# Mutating a minibinder against a tetratricopeptide repeat protein

The target is a tetratricopeptide repeat protein, or possibly one domain of it: MSEERRRGVDLFNEAWRLMETREDDDRLLHIAHASRYHWGEAEECKPENLARGEWQVSRVYTVLGRAEPAIWHAQRCLGHCEQNGIGDWDLAYGYEALARAHALAGNGEAAEWKSKAREAGDAIADPEGREHFDEDFATL

The starting design is an 85-residue minibinder: MTVEERIIRDAEELGEGSGFTPEQVEEYREYFEREAARVPPERLPALLALVRELSRRAFHAGDDNTYEALGLAVAAIREVRELAR

Backbone model:
Amino acid sequence: MSEERRRGVDLFNEAWRLMETREDDDRLLHIAHASRYHWGEAEECKPENLARGEWQVSRVYTVLGRAEPAIWHAQRCLGHCEQNGIGDWDLAYGYEALARAHALAGNGEAAEWKSKAREAGDAIADPEGREHFDEDFATL
Amino acid sequence: MTVEERIIRDAEELGEGSGFTPEQVEEYREYFEREAARVPPERLPALLALVRELSRRAFHAGDDNTYEALGLAVAAIREVRELAR
Repeated sequence: MSEERRRGVDLFNEAWRLMETREDDDRLLHIAHASRYHWGEAEECKPENLARGEWQVSRVYTVLGRAEPAIWHAQRCLGHCEQNGIGDWDLAYGYEALARAHALAGNGEAAEWKSKAREAGDAIADPEGREHFDEDFATL
Repeated sequence: MTVEERIIRDAEELGEGSGFTPEQVEEYREYFEREAARVPPERLPALLALVRELSRRAFHAGDDNTYEALGLAVAAIREVRELAR
């Protein structure tokens, strides 16, 4: 694992912890973006890594109550999936992120994204991954 | 160090490796089954919840080897729970 990839992973895990504790929202926002940045700089970076980084940034903005950036980064997540033919759980999470961000915005688009997320989630091949998705989906 | 803590540490250490052969998958699953059997049954639900949470974080981080290792631990804990009931 390259140093850039290790940095991206470490910051991703720290962002997750800070989302749970909410002890430092400013730091949370900085490190979520830094995590995504370091994923993009890693020599072994794949489009799936970028999609997952954008997913976390979208979730962070949702937790912070910031609908517009949450939608933007959810669109980036889905965009990586569509542009690169990425399916399975990454695609399902792209729809989940859009459903969550649009629900925060209160703009009436959340129901259609939620329906797409349910359908894609049901198609996830790995049973453990499908279970993780279902738990996230239940919070929409 | 508790048995629960050892299970988690060992799964994470295995995830720092280079992946698993089918023989290693069976060996590690059997190892985690033996260790999980030493946990009092009333504590297995909390352990499963914790290991599944770590698995979810590894999955989202793209840490594929750690995700696979924690997945073996999850499967083992579920098996032991079923046998206990």

The site on the target is almost entirely helical. It includes an aromatic group (Phe12, Trp16, Trp55, Trp89, Tyr93) and an acidic stretch (Asp126, Glu128, Glu131, Glu135, Asp136) around Gly129 and His132. All structures and outcomes here are computed predictions, plausible but unconfirmed by experiment.

## 1. Glycine 62 to tyrosine

Binder Gly62 lies in a loop, and its contacts are unknown because the starting design cannot be placed reliably on the target. With tyrosine, predicted binding is essentially unchanged. The placement stays uncertain, and the starting design remains the running best.

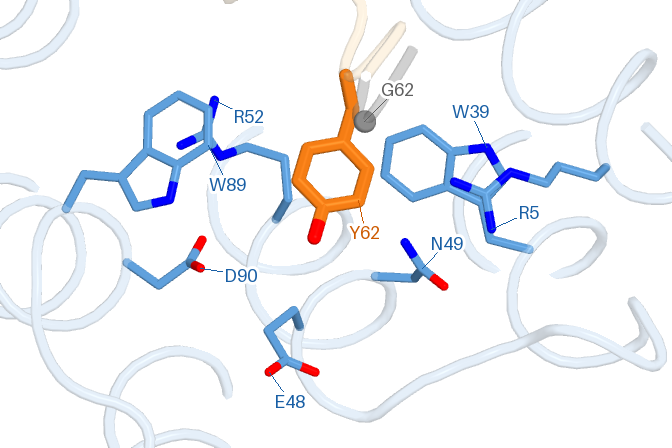
Glycine 62 (gray) to tyrosine (orange), with target residues in blue, including Arg5, Trp39, Arg52 and Trp89. These views use one predicted model apiece and draw its polar contacts as dashes; a bond that most other predictions lack is treated as absent in the text.

## 2. Arginine 56 to methionine

Arg56, on binder helix 3, likewise has no assignable partners. Trading its charge for a flexible hydrophobic chain leaves predicted affinity about level. No clear binding mode emerges, and arginine stays.

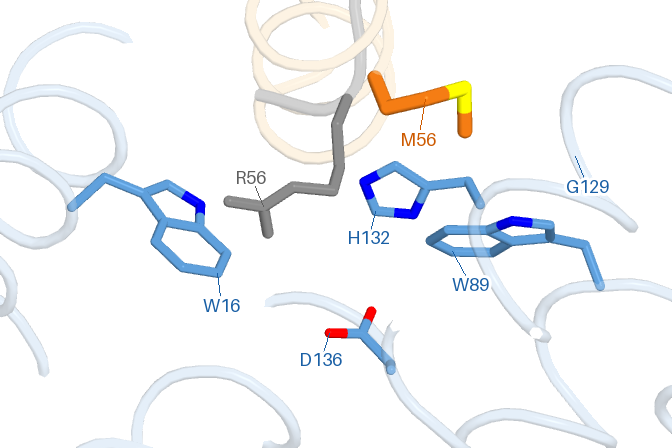
Arginine 56 to methionine, with target Trp16, His132 and Asp136.

## 3. Arginine 56 to valine

The same arginine now becomes a short, branched residue. This mutation is predicted to diminish binding and is dropped. Valine suits helices less well than arginine or methionine does, which may matter, but there is no dependable complex to inspect.

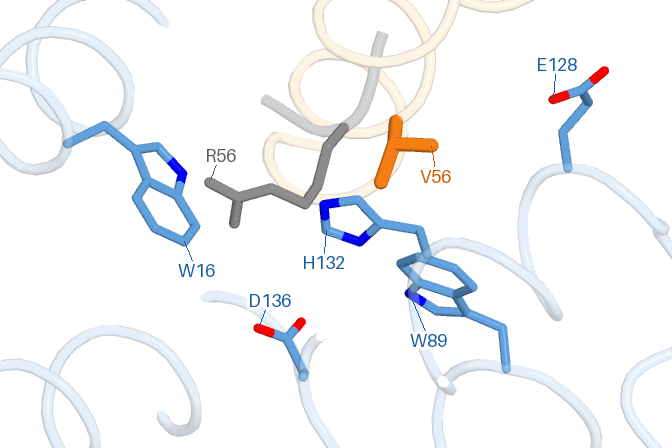
Arginine 56 to valine, with target Trp16, Glu128, His132 and Asp136.

## 4. Valine 74 to histidine

Val74 sits on binder helix 4, its contacts undetermined. Predicted binding is weaker with the larger, more polar histidine, so valine stays. The docking is still too uncertain to explain why.

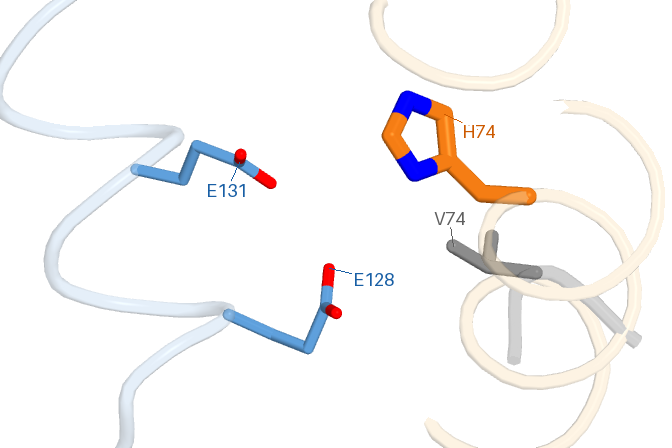
Valine 74 to histidine, with target Glu128 and Glu131.

## 5. Tyrosine 67 to asparagine

Binder Tyr67, also on helix 4 and without known partners, gives up its ring for a small amide. Predicted affinity decreases. No trustworthy contacts are available to supply a reason, and the running best is unchanged.

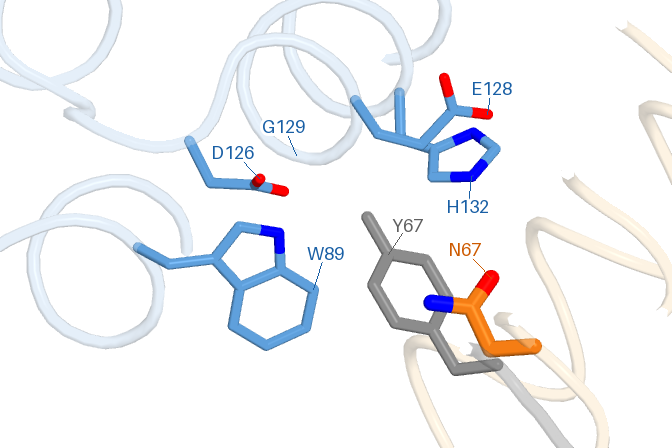
Tyrosine 67 to asparagine, with target Asp126, Glu128 and Gly129.

## 6. Arginine 52 to tryptophan

The binder's Arg52, on helix 3, has no defined contacts either. With tryptophan, predicted binding is far stronger, and this variant becomes the running best.

The binder now settles into a definite position. Its Trp52 rests against target Glu128, Glu131, His132 and Glu135, and hydrogen-bonds to Glu135. Arginine might seem the natural partner for so many acids, but glutamates also have methylene groups to pack against. The broad indole ring probably anchors the binder by covering these and the histidine while still donating a hydrogen bond.

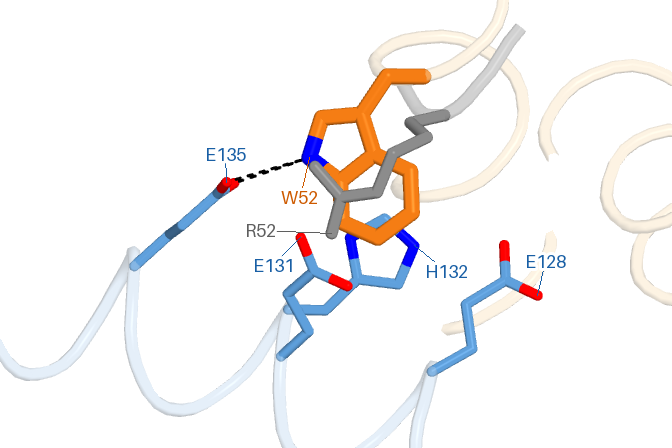
Arginine 52 to tryptophan, with target Glu128, Glu131, His132 and Glu135.

## 7. Arginine 81 to glutamate

Arg81, near the end of binder helix 4, makes no lasting contact with the target. Reversing its charge is predicted to boost binding, and the mutation joins Trp52 in the running best. Glu81 has no consistent partner either, so contacts do not explain the gain. Altered charge balance within the binder is one possibility.

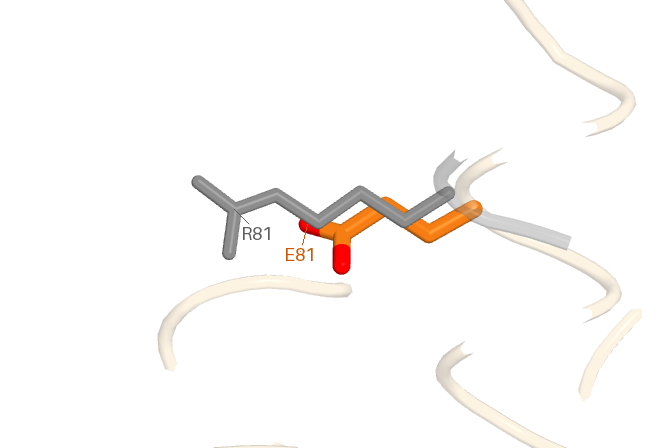
Arginine 81 to glutamate, with no target residue near enough to draw.

## 8. Histidine 60 to valine

His60, on binder helix 3, nestles among target Phe12, Trp16, Trp55 and Tyr93. Valine makes little difference to predicted affinity and is not adopted.

Val60 touches the same aromatic residues, which probably explains the tolerance. Elsewhere, binder Tyr67 gains packing against target Asp126, binder Ser55 loses its hydrogen bond to target Glu128, and binder Phe59 leaves target Tyr93.

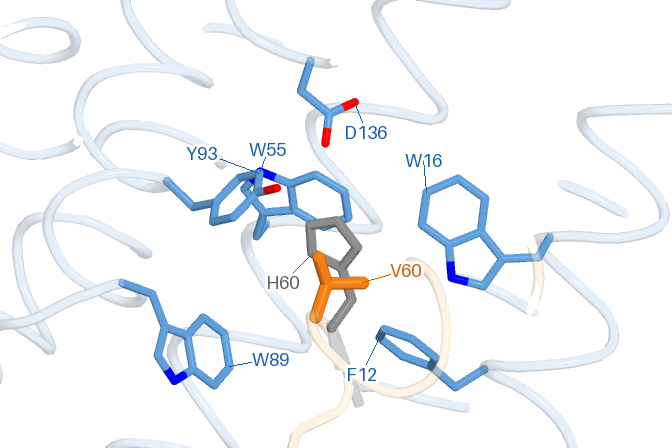
Histidine 60 to valine, with target Phe12, Trp16, Trp55 and Tyr93.

## 9. Phenylalanine 59 to aspartate

Phe59, on binder helix 3, lies against target Trp89, Tyr93, Gly129 and His132. Predicted affinity decreases sharply with aspartate, and the variant is discarded. The binder no longer has a reliable placement, likely because the mutation removes a large hydrophobic contact and puts negative charge beside the acidic stretch.

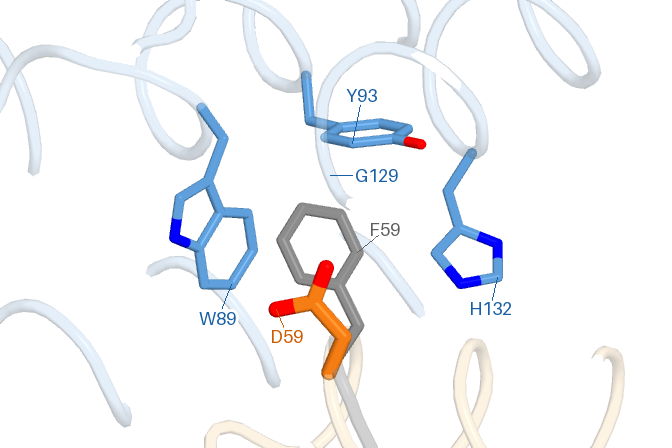
Phenylalanine 59 to aspartate, overlaid on the earlier design's pose, with target Trp89, Tyr93, Gly129 and His132.

## 10. Serine 55 to tyrosine

Binder Ser55, on helix 3, hydrogen-bonds to target Glu128 and His132. Tyrosine is predicted to diminish binding greatly, so serine stays. Again the complex loses its defined arrangement. The helices probably approach too closely here to admit a bulky ring.

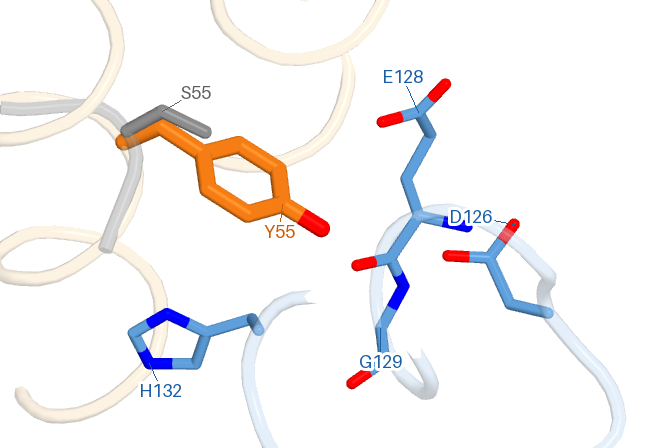
Serine 55 to tyrosine, with target Asp126, Glu128, Gly129 and His132.

## 11. Histidine 60 to methionine

This variant replaces binder His60, the neighbor of target Phe12, Trp16, Trp55 and Tyr93, with an unbranched nonpolar chain. Predicted binding is much weaker, and the running best stands.

Met60 reaches target Trp89 and keeps the other contacts except Trp16. The binder's Gly62 backbone gains a hydrogen bond to target Arg5. Binder Ser55 and Phe59 lose the same contacts as with valine, so leaving Trp16 is the likelier cause.

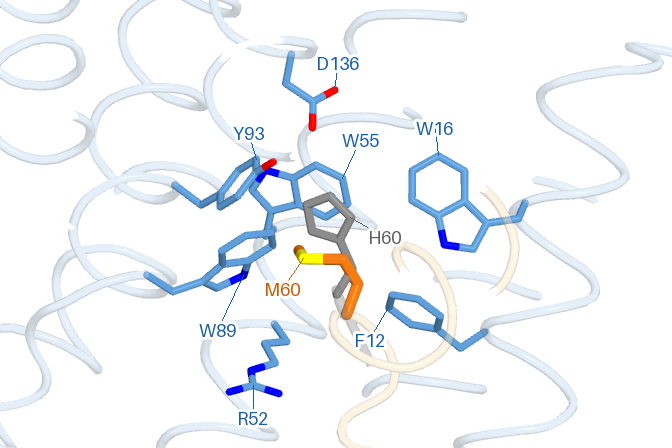
Histidine 60 to methionine, with target Phe12, Trp16, Trp55, Trp89 and Tyr93.

## 12. Histidine 60 to glutamine

In the same aromatic cluster, glutamine offers the polarity of binder His60 without its ring. The result is a large decrease in predicted affinity, and histidine is retained.

Gln60 touches target Phe12 and Trp55 and hydrogen-bonds to Asp136, but misses Trp16 and Tyr93. Target Glu128 also loses its contacts with binder Ser55 and Tyr67. Taken with valine and methionine, this suggests that a compact shape touching Trp16 matters more than polarity.

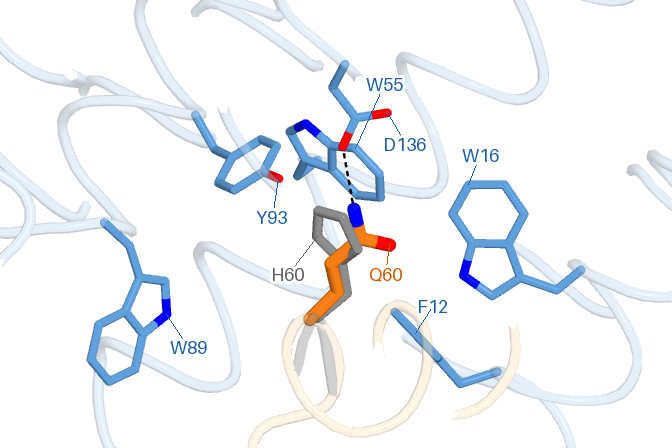
Histidine 60 to glutamine, with target Phe12, Trp16, Trp55 and Asp136.

## 13. Arginine 78 to lysine

Arg78, on binder helix 4, forms a salt bridge with target Glu131. With lysine, predicted binding is far weaker, so arginine stays.

The salt bridge survives, while binder Ser55 and Tyr67 lose their contacts with target Glu128. Arginine's longer reach and flat charged group may hold the helices in better register, though the contacts do not fully account for so large an effect.

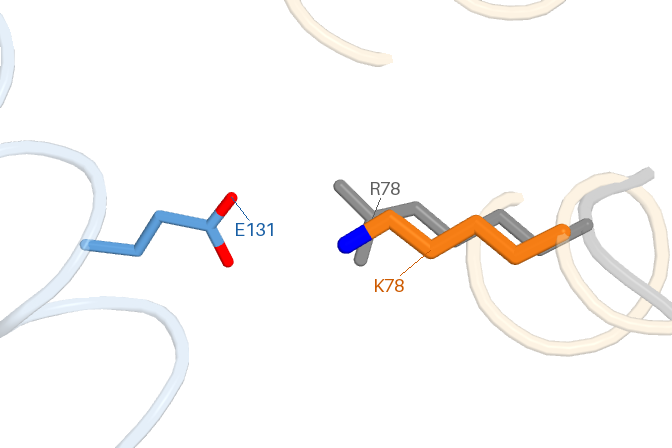
Arginine 78 to lysine, with target Glu131.

## 14. Alanine 61 to phenylalanine

Ala61, at the end of binder helix 3, touches target Phe12. Enlarging it is predicted to diminish binding, and the mutation is left behind.

Phe61 spreads across target Gly8, Val9, Phe12 and Trp39. Binder Glu53 gains a hydrogen bond to target Trp16, while binder Ser55 loses its bond to target Glu128. The ring may win its extra contacts by nudging helix 3 out of a better position.

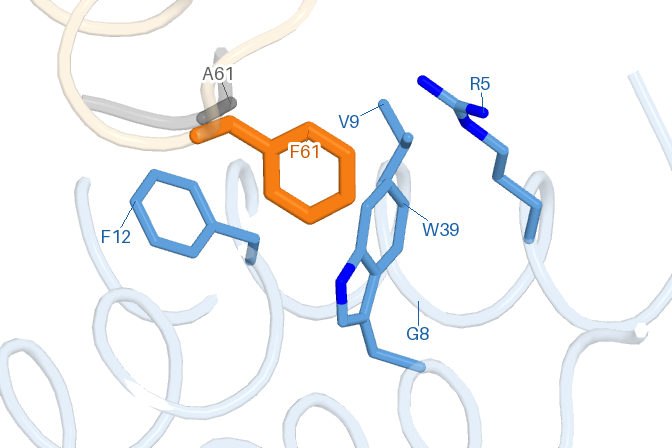
Alanine 61 to phenylalanine, with target Gly8, Val9, Phe12 and Trp39.

## 15. Tyrosine 67 to arginine

Binder Tyr67 leans on target Glu128 and hydrogen-bonds to Asp126 and the Gly129 backbone. Predicted affinity increases with arginine, which is carried into the running best.

Arg67 forms a salt bridge with target Asp126. The backbones of binder Arg56 and Phe59 gain hydrogen bonds to target His132 and Arg52, respectively. Phe59 also picks up target Asp126 and leaves Tyr93, and the bond from binder Ser55 to target Glu128 disappears, so it seems dispensable. A long, positive side chain plausibly suits this acidic edge, whereas asparagine, tried in the starting design, offers neither reach nor charge.

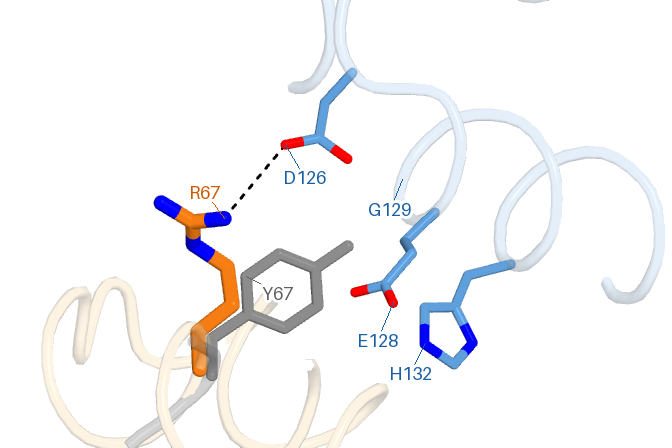
Tyrosine 67 to arginine, with target Asp126, Glu128, Gly129 and His132.

## 16. Phenylalanine 59 to arginine

Binder Phe59 now contacts target Trp89, Asp126, Glu128, Gly129 and His132, with its backbone bonded to target Arg52. Arginine here is predicted to diminish binding severely and is not kept.

The new residue retains the backbone bond and the Trp89 and Gly129 contacts, and forms salt bridges with Asp126 and Glu128, but leaves His132. Binder Arg67 also pairs with target Glu128, and the binder's Gly62 backbone bonds to target Arg5. However, binder Arg56 loses its packing against target Trp16 and its backbone bond to His132. As with aspartate, charge apparently cannot replace the ring's fit.

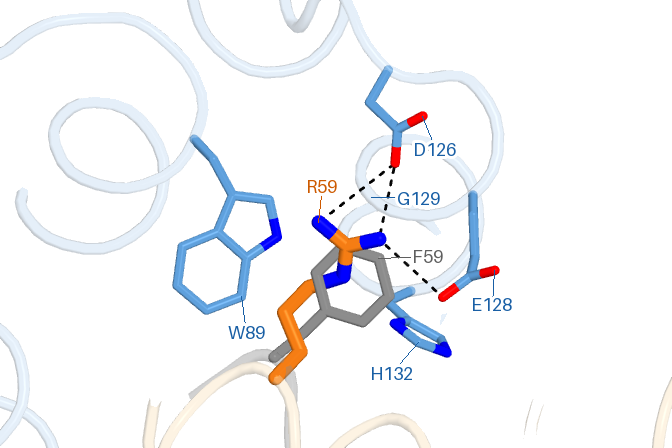
Phenylalanine 59 to arginine, with target Trp89, Asp126, Glu128 and His132.

## The overall best and what the target wants

Variant 15 is the overall best, combining arginine 52 to tryptophan, arginine 81 to glutamate and tyrosine 67 to arginine. Its predicted binding is far stronger than the starting design's, and its interface is modelled with confidence.

Its sequence is: MTVEERIIRDAEELGEGSGFTPEQVEEYREYFEREAARVPPERLPALLALVWELSRRAFHAGDDNTREALGLAVAAIREVEELAR

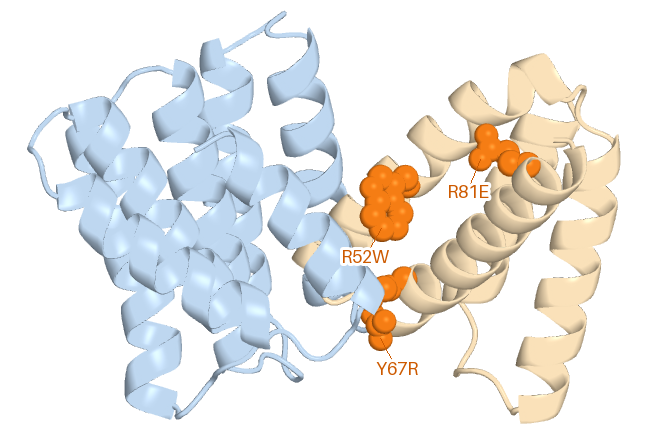
The final complex, with the target pale blue, the binder pale orange and the mutated side chains as orange spheres.

The predictions favor an interface carried by binder helix 3: tryptophan at 52 against the target's acidic helix, a small serine at 55 beside target His132, and phenylalanine at 59 against target Trp89 and His132. They also favor a compact histidine or valine at 60 in the aromatic cluster, and a small residue at 61.

Binder arginines supply the salt bridges: 56 to target Asp136, 57 (never mutated) to Glu20, 67 to Asp126 and 78 to Glu131. Away from the interface, glutamate is preferred to arginine at 81.

The changes to avoid, by these predictions, are charge at binder position 59, bulky rings at 55 or 61, long flexible chains at 60 and lysine at 78. Extra contacts or salt bridges are not expected to strengthen binding when they cost the central aromatic packing.